# Fitting a minibinder to an archaeal HEPN domain

The target is a HEPN domain-containing protein from a Candidatus Woesearchaeota archaeon. Its site is mostly helical, a hydrophobic patch bordered by polar and charged side chains. All structures and binding outcomes here come from computation, not from lab measurement.

Target sequence: MKSFKDYLEGGVVKRRFDNKSKALKEESMNKFFFLEQTAALLSEQNANTFVELTYDAIMLLLRAKLSEAGYKAQGLGAHEAEIAFFEDALEKKELAMLDKLRYYRNGSVYYGEKLTEGYAKKVIAFAKEIKEKLV

Starting minibinder, 87 residues: MLELVKRSLRGLLQMMQGNKLTRGIAAEAEEELDQGEGIDTVESLKRFMRRILRKVQAVAAEVPEDDEENQDNLFWIRKLLQIFLSV

Structure prediction before any mutation:
């Protein structure tokens, strides 16, 4: 994984000061709340969808904090760059989990890979830990 | 299960009220849900939610691909409805 500075020099990340970070944070918290309220609906049939939505909620929080710092990632490689911003704030195992979720989300969308209910439960628990660490 | 999904759906409809593109869909759906007419089983609730999903999909088809905020919001709404429908 490239450093955040490499993404900035490469143009995937740009300096942008706007007033969007508060709205993004509020939206991410709403998404975490909905996932928590709907966790009882988790099943083998919807496990992929739960993992997908949970990953998106996490990434929205990361984007909110990136925006707070005055940066925006866009285009190819944006998700990697957003994760790279947190190399010092997250443990190596947490960063690896985010990268694996990015892979599974891509696989779920393009290849139809089926994830288990048990795995989705682990992803939901991980998301709660990330939320507590970064909020 | 029926009441859990109904409660979750009401929460989603409330969130949809905050978006200009889905506000009308949400308002109509809340009115129908408040009436309770023919929405008293899991199957009738699923039929109702499929109607909502179809309307949201139609709105999503009109959103420009570079309107990332609305694309993300409509994606989230559609996926939540799919979870509700999977019950």
């Amino acid at each position: 994984m490239k450093s955040f500075k490499d993404y900035l020099e490469g143009g995937v990340v740009k300096r942008r000061f706007d007033n969007k970070s508060k709205a993004l944070k509020e939206e991410s918290m709403n998404k975490f709340f909905f996932l928590e309220q709907t966790a009882a609906l988790l099943s083998e049939q919807n496990a992929n969808t739960f993992v997908e939505l949970t990953y998106d909620a996490i990434m929205l929080l990361l984007r909110a904090k990136l925006s707070e710092a005055g940066y925006k990632a866009q285009g190819l490689g944006a998700h990697e760059a957003e994760i790279a911003f947190f190399e010092d704030a997250l443990e190596k195992k947490e960063l690896a989990m985010l990268d694996k979720l990015r892979y599974y989300r891509n696989g779920s969308v393009y290849y139809g890979e089926k994830l288990t209910e048990g795995y989705a439960k682990k992803v939901i628990a991980f998301a709660k830990e990330i939320k507590e660490k970064l909020v | 299960m029926l009441e859990l999904v109904k409660r979750s759906l009401r929460g989603l409809l409330q969130m949809m009220q905050g978006n200009k593109l889905t506000r009308g869909i949400a308002a109509e759906a809340e009115e129908e849900l408040d009436q309770g007419e023919g929405i008293d089983t899991v199957e009738s609730l699923k039929r109702f939610m499929r109607r909502i999903l179809r309307k949201v999909q139609a709105v999503a088809a009109e959103v420009p691909e570079d309107d990332e905020e609305n694309q993300d919001n409509l994606f989230w709404i559609r996926k939540l409805l799919q979870i509700f429908l999977s019950v």

The binder faces the site with helices 1 and 4. Each variant makes its substitutions in the running best, initially this starting design.

## K79R/I83Q

Problem: Is K79R/I83Q bad news for binding?

Solution: Yes, predicted binding suffers badly. In helix 4, Lys79 forms a salt bridge with target Glu52, and Ile83 rests against target Leu41, Thr49 and Phe50. The variant has no reliable pose. Arginine keeps the charge, so polar glutamine in a greasy spot is the likelier culprit, though neither is tested alone.

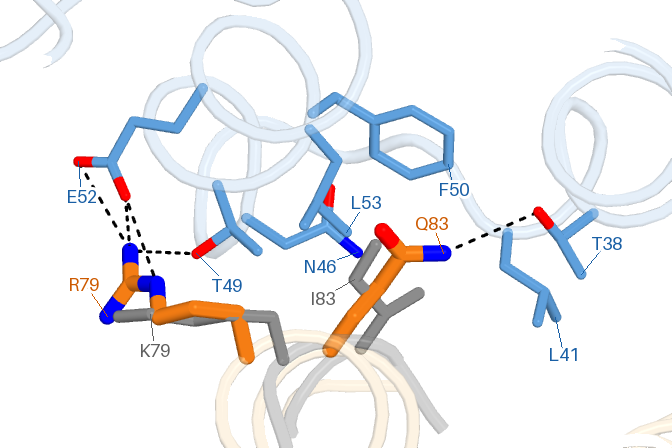
I83Q and K79R near target Leu41, Phe50 and Glu52, with old side chains gray, new ones orange and target residues blue. The close-ups each come from a single predicted structure, whose polar contacts are dashed; the text goes by what most predictions agree on, which may be fewer bonds.

## L4V/W76H

Problem: Would L4V/W76H hurt the binder's grip?

Solution: Yes, the modelled grip weakens sharply. Leu4 in helix 1 touches target Leu41, while Trp76 in helix 4 spans target Lys31, Leu35 and Leu53. The variant cannot be placed with confidence, perhaps because histidine is too small and polar to cover that surface.

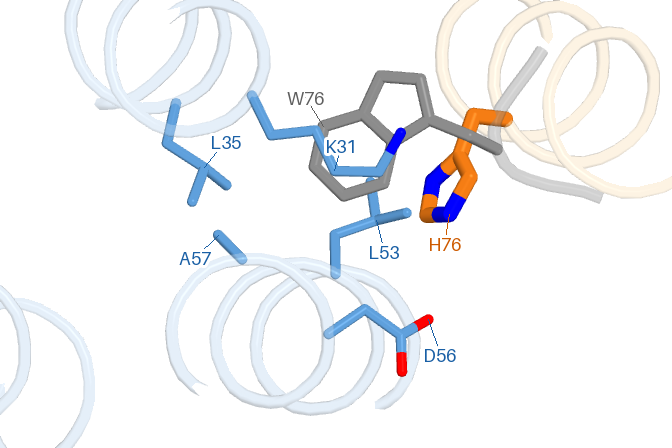
W76H beside target Lys31, Leu35 and Leu53.

## M15F/I83L

Problem: What's the binding outcome of M15F/I83L?

Solution: A predicted reduction. In helix 1, Met15 lies against target Phe34, whereas the stiffer Phe15 only grazes target Glu27 and Lys31. Leu83 keeps isoleucine's partners and adds target Asn46. The lost Phe34 contact may outweigh the gains, which include a salt bridge from binder Glu69 to target Lys20.

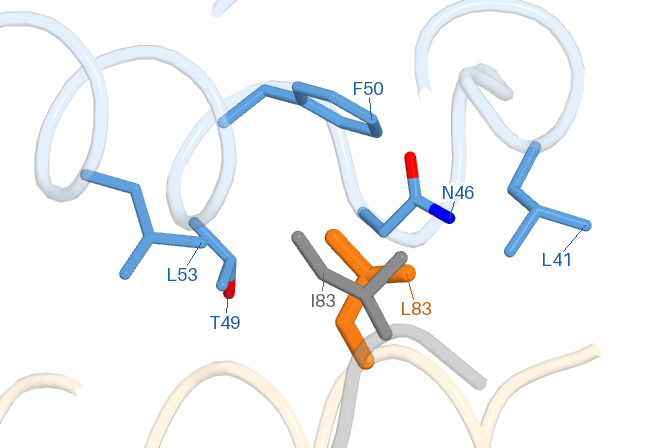
I83L among target Leu41, Asn46, Thr49 and Phe50.

## E69N/F84D

Problem: Does E69N/F84D leave binding intact?

Solution: No, it severely impairs predicted binding, leaving no dependable pose. In helix 4, Glu69 only brushes target Lys20, but Phe84 sits against target Thr38 and Leu41. Aspartate would put a charge on that largely nonpolar surface, a plausible cause.

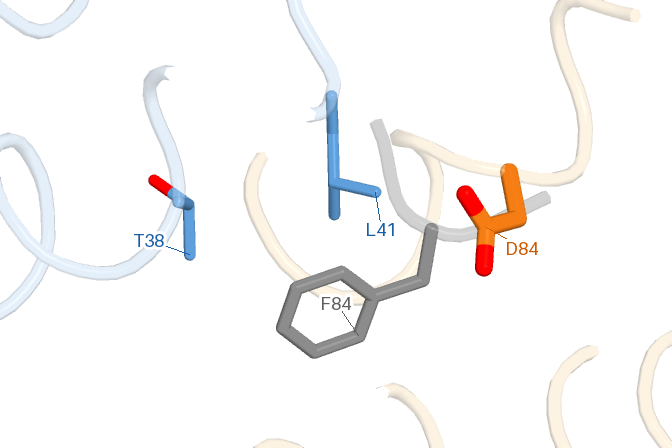
F84D near target Thr38 and Leu41, with the variant overlaid on the earlier design's pose.

## G11L/F84Y

Problem: Is G11L/F84Y an upgrade over the running best?

Solution: No, it's a sideways move in predicted binding. Gly11 in helix 1 hardly reaches target Phe34, while leucine meets both it and Gln37. Tyr84 keeps the aromatic ring and its contacts with target Thr38 and Leu41. The extra packing brings no clear benefit, and the starting design stays.

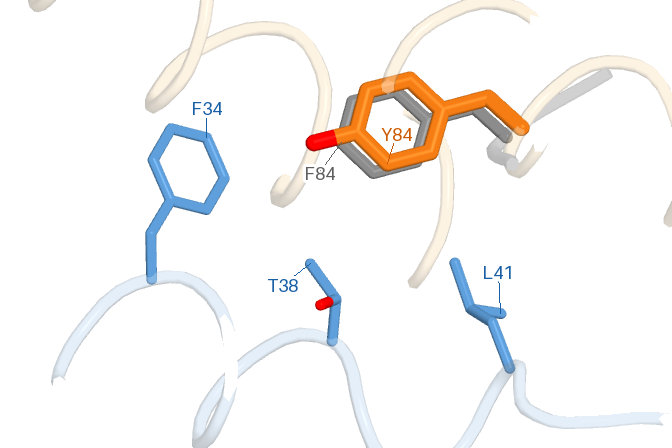
F84Y beside target Phe34, Thr38 and Leu41.

## L4A/L12F

Problem: Does L4A/L12F spell trouble for binding?

Solution: Yes, predicted binding falls steeply, and no convincing pose emerges. Alanine shortens the side chain that reaches target Leu41. Leu12, also in helix 1, scarcely touches target Phe34, so a bulky ring there might disturb the binder's own packing. The contacts cannot settle the cause.

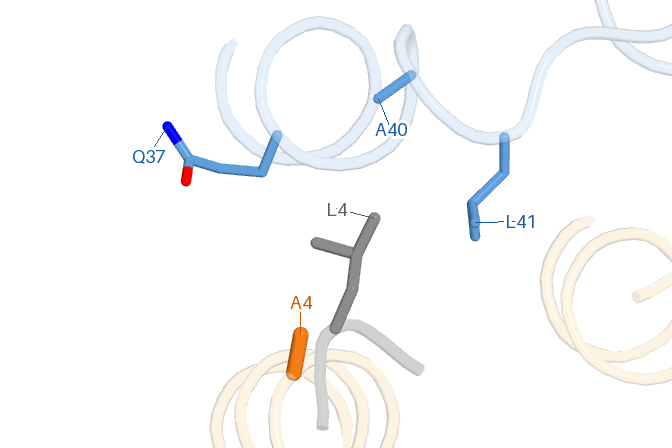
L4A near target Gln37, Ala40 and Leu41.

## G11Q/I83V

Problem: Would G11Q/I83V weaken the binder's hold?

Solution: No, it is predicted to improve it, and this becomes the running best. Gln11 leans on target Phe34, as binder Leu12 and Leu80 now do. Val83 retains isoleucine's partners and adds target Asn46, and binder Trp76 gains a hydrogen bond to the backbone of target Leu53. The smaller valine may let the helices settle closer.

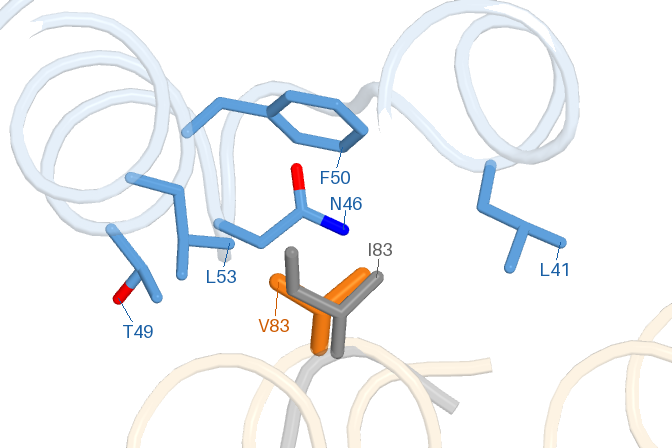
I83V among target Leu41, Asn46, Thr49 and Phe50.

## F75W/L80A

Problem: What does F75W/L80A do to binding?

Solution: It brings a predicted improvement, and both substitutions carry forward. In helix 4, Trp75 keeps phenylalanine's contacts with target Glu52 and Arg105 and adds Asp56. Ala80 gives up target Leu53 but keeps Phe34. Binder Gln11 now reaches target Phe33, and binder Met15 reaches target Asn30 and Lys31, suggesting that the binder reseats itself.

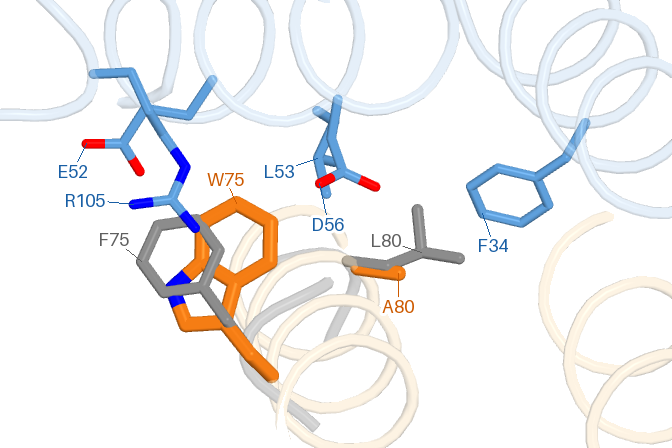
F75W and L80A with target Phe34, Glu52, Leu53, Asp56 and Arg105.

## W76Y/K79A

Problem: Does binding survive W76Y/K79A unharmed?

Solution: No, predicted binding is impaired. Tyr76 keeps much of tryptophan's footprint but loses target Leu35 and the hydrogen bond to the Leu53 backbone. Ala79 still touches target Leu53, but loses Thr49 and the Glu52 salt bridge. Either loss could explain the decline.

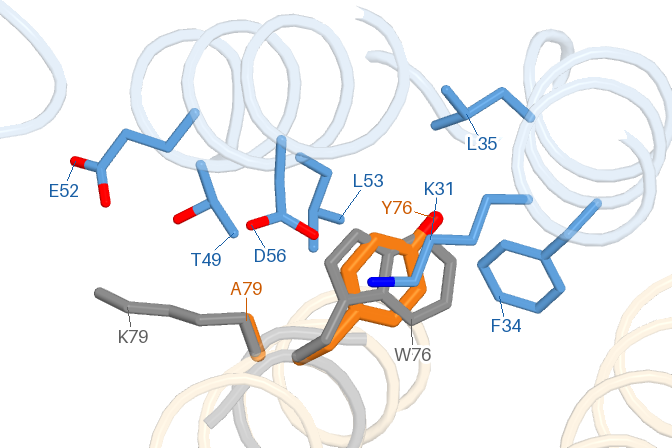
W76Y and K79A near target Lys31, Leu35, Glu52 and Leu53.

## S8L/F84L

Problem: Does S8L/F84L beat the running best?

Solution: Yes, it's a predicted upgrade and takes over. In helix 1, Leu8 turns serine's glancing contacts into packing against target Gln37, Thr38 and Leu41. Leu84 touches target Phe34 and Leu41 more lightly than phenylalanine does, and binder Leu4 and Val5 slip off target Leu41. With this trade, the source of the gain is unclear.

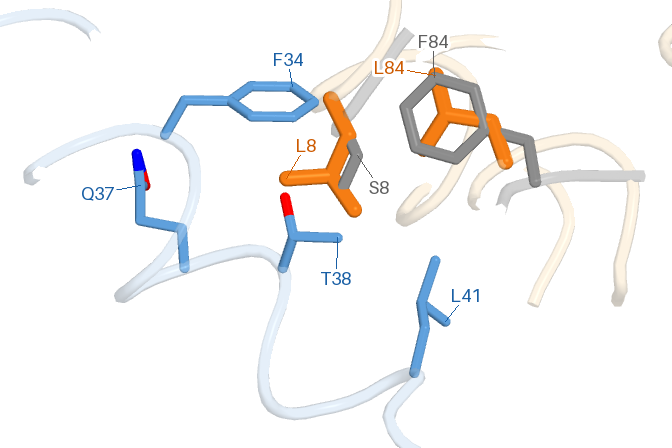
S8L and F84L beside target Phe34, Gln37, Thr38 and Leu41.

## L8S/Q11M

Problem: Is L8S/Q11M bad news for the interaction?

Solution: No, the prediction is neutral, so the running best stands. Ser8 gives up leucine's packing, but binder Leu4 and Val5 return to target Leu41. Met11 keeps glutamine's contacts with target Phe33 and Phe34 and adds Gln37. Gains and losses appear to cancel.

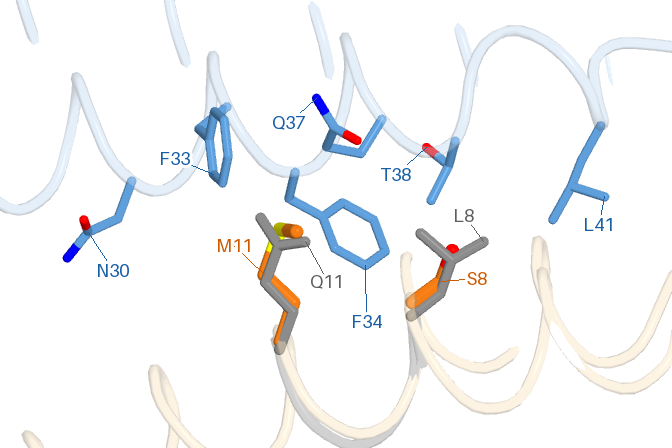
Q11M and L8S near target Phe33, Phe34, Gln37 and Thr38.

## Q11W/W76V

Problem: Would Q11W/W76V loosen the binder's grip?

Solution: Yes, the predicted grip is far weaker. Trp11 adds a contact with target Asn30, but Val76 reaches only target Lys31 and Asp56, losing Phe34, Leu35, Leu53 and the backbone hydrogen bond. Binder Leu12 and Met15 also leave target Phe34. Valine is probably too short to fill tryptophan's place.

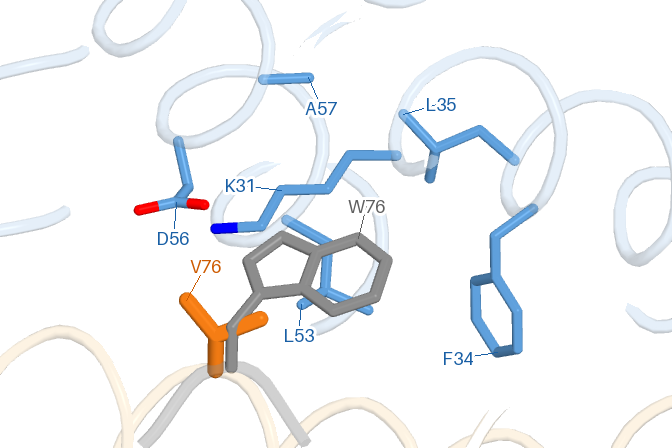
W76V among target Lys31, Phe34, Leu35, Leu53 and Asp56.

## L12V/W76L

Problem: How does binding fare with L12V/W76L?

Solution: There is a large predicted reduction, with no trustworthy pose. Valine shortens a side chain resting on target Phe34. Leucine keeps position 76 hydrophobic but lacks tryptophan's broad ring and the NH that can bond to the target's Leu53 backbone. Greasiness alone seems insufficient, though L12V may share the blame.

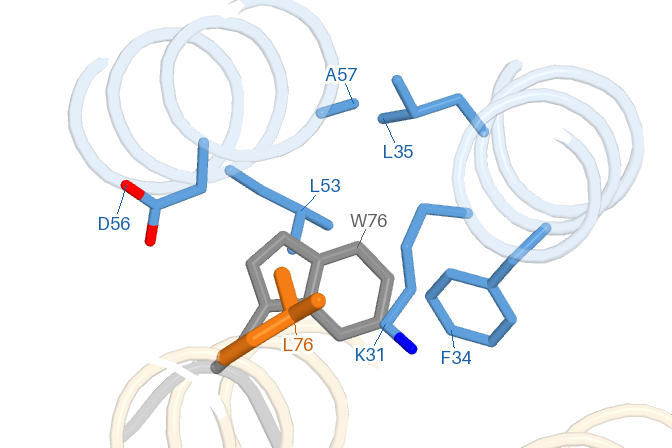
W76L among target Lys31, Phe34, Leu35 and Leu53.

## L8S/W75L

Problem: Does L8S/W75L keep binding intact?

Solution: Yes, and predicted binding improves, making this the running best. Ser8 swaps leucine's packing for a hydrogen bond to target Thr38, while binder Leu4 and Val5 regain target Leu41. Leu75 drops tryptophan's contacts with target Glu52 and Asp56 and only skims Arg105. Less bulk at this charged edge may help, but L8S was neutral alongside Q11M, and neither substitution is isolated.

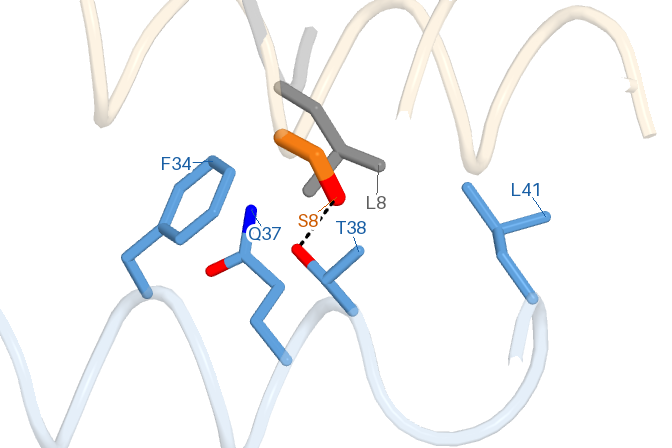
L8S beside target Phe34, Gln37, Thr38 and Leu41.

## E69I/K79F

Problem: Is E69I/K79F a step up from the running best?

Solution: No, it's a predicted downgrade. Ile69 loses the salt bridge to target Lys20 and finds no steady partner. Phe79 lies against target Thr49, Glu52 and Leu53 and removes a positive charge near Arg105, but cannot pair with Glu52. Binder Ser8 also loses its hydrogen bond. Packing apparently fails to replace these polar links.

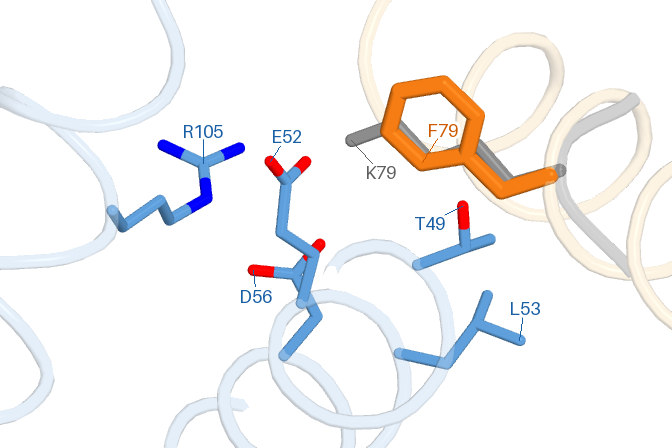
K79F near target Thr49, Glu52, Leu53 and Arg105.

## L4K/S8A

Problem: Does L4K/S8A spell bad news for binding?

Solution: No, predicted binding holds about steady, and the running best stays. Lys4 loses leucine's contact with target Leu41, as does binder Val5. Ala8 has no hydroxyl to bond with target Thr38. These contacts look dispensable here, so position 4 may not explain the earlier drops with L4V/W76H and L4A/L12F.

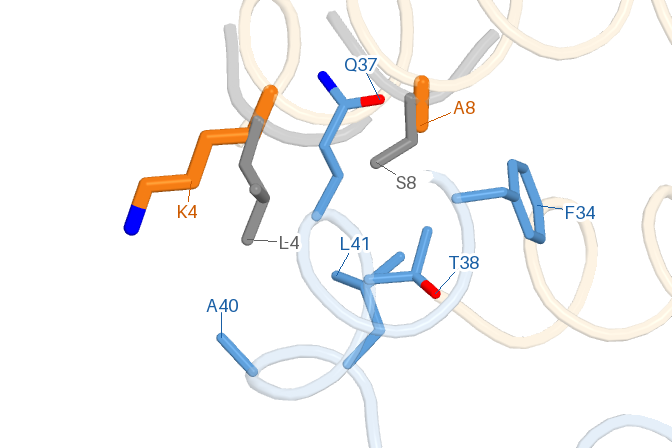
S8A and L4K near target Gln37, Thr38 and Leu41.

## What this target wants

The overall best comes from the L8S/W75L variant: MLELVKRSLRQLLQMMQGNKLTRGIAAEAEEELDQGEGIDTVESLKRFMRRILRKVQAVAAEVPEDDEENQDNLLWIRKALQVLLSV

It differs from the start by G11Q/F75L/L80A/I83V/F84L, and is predicted to bind far better, with a confidently modelled interface.

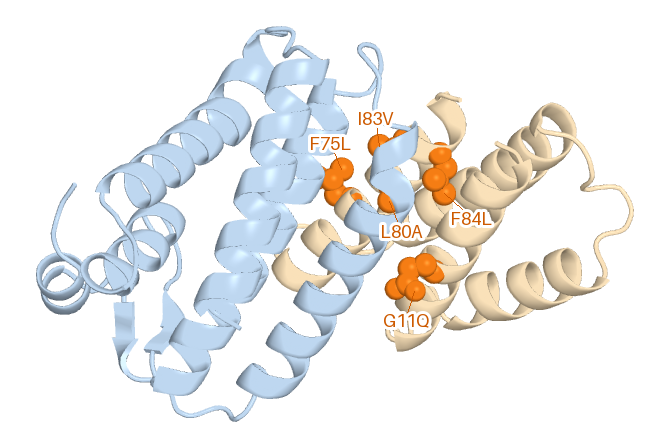
The final complex, with the target pale blue, the binder pale orange and side chains that differ from the start as orange spheres.

Substitutions always come in pairs, so lessons about single positions are inferences. Above all, the predictions favor binder Trp76, spread over target Lys31, Phe34, Leu35, Leu53 and Asp56 and bonded to the Leu53 backbone. Every variant replacing it fares worse. The same holds for binder Lys79 and Glu69, which pair with target Glu52 and Lys20.

Around target Phe34, the predictions favor modest side chains: binder Gln11, Leu12, Ala80 and Leu84, with flexible Met15 nearby. Compact Val83 suits target Thr49 and Phe50, and leucine suffices at binder position 75. Positions 4 and 8 look more forgiving.

They argue against shrinking Trp76, giving up the salt bridges, resizing Leu12, or placing glutamine at 83 or aspartate at 84, where the binder meets the target's hydrophobic patch.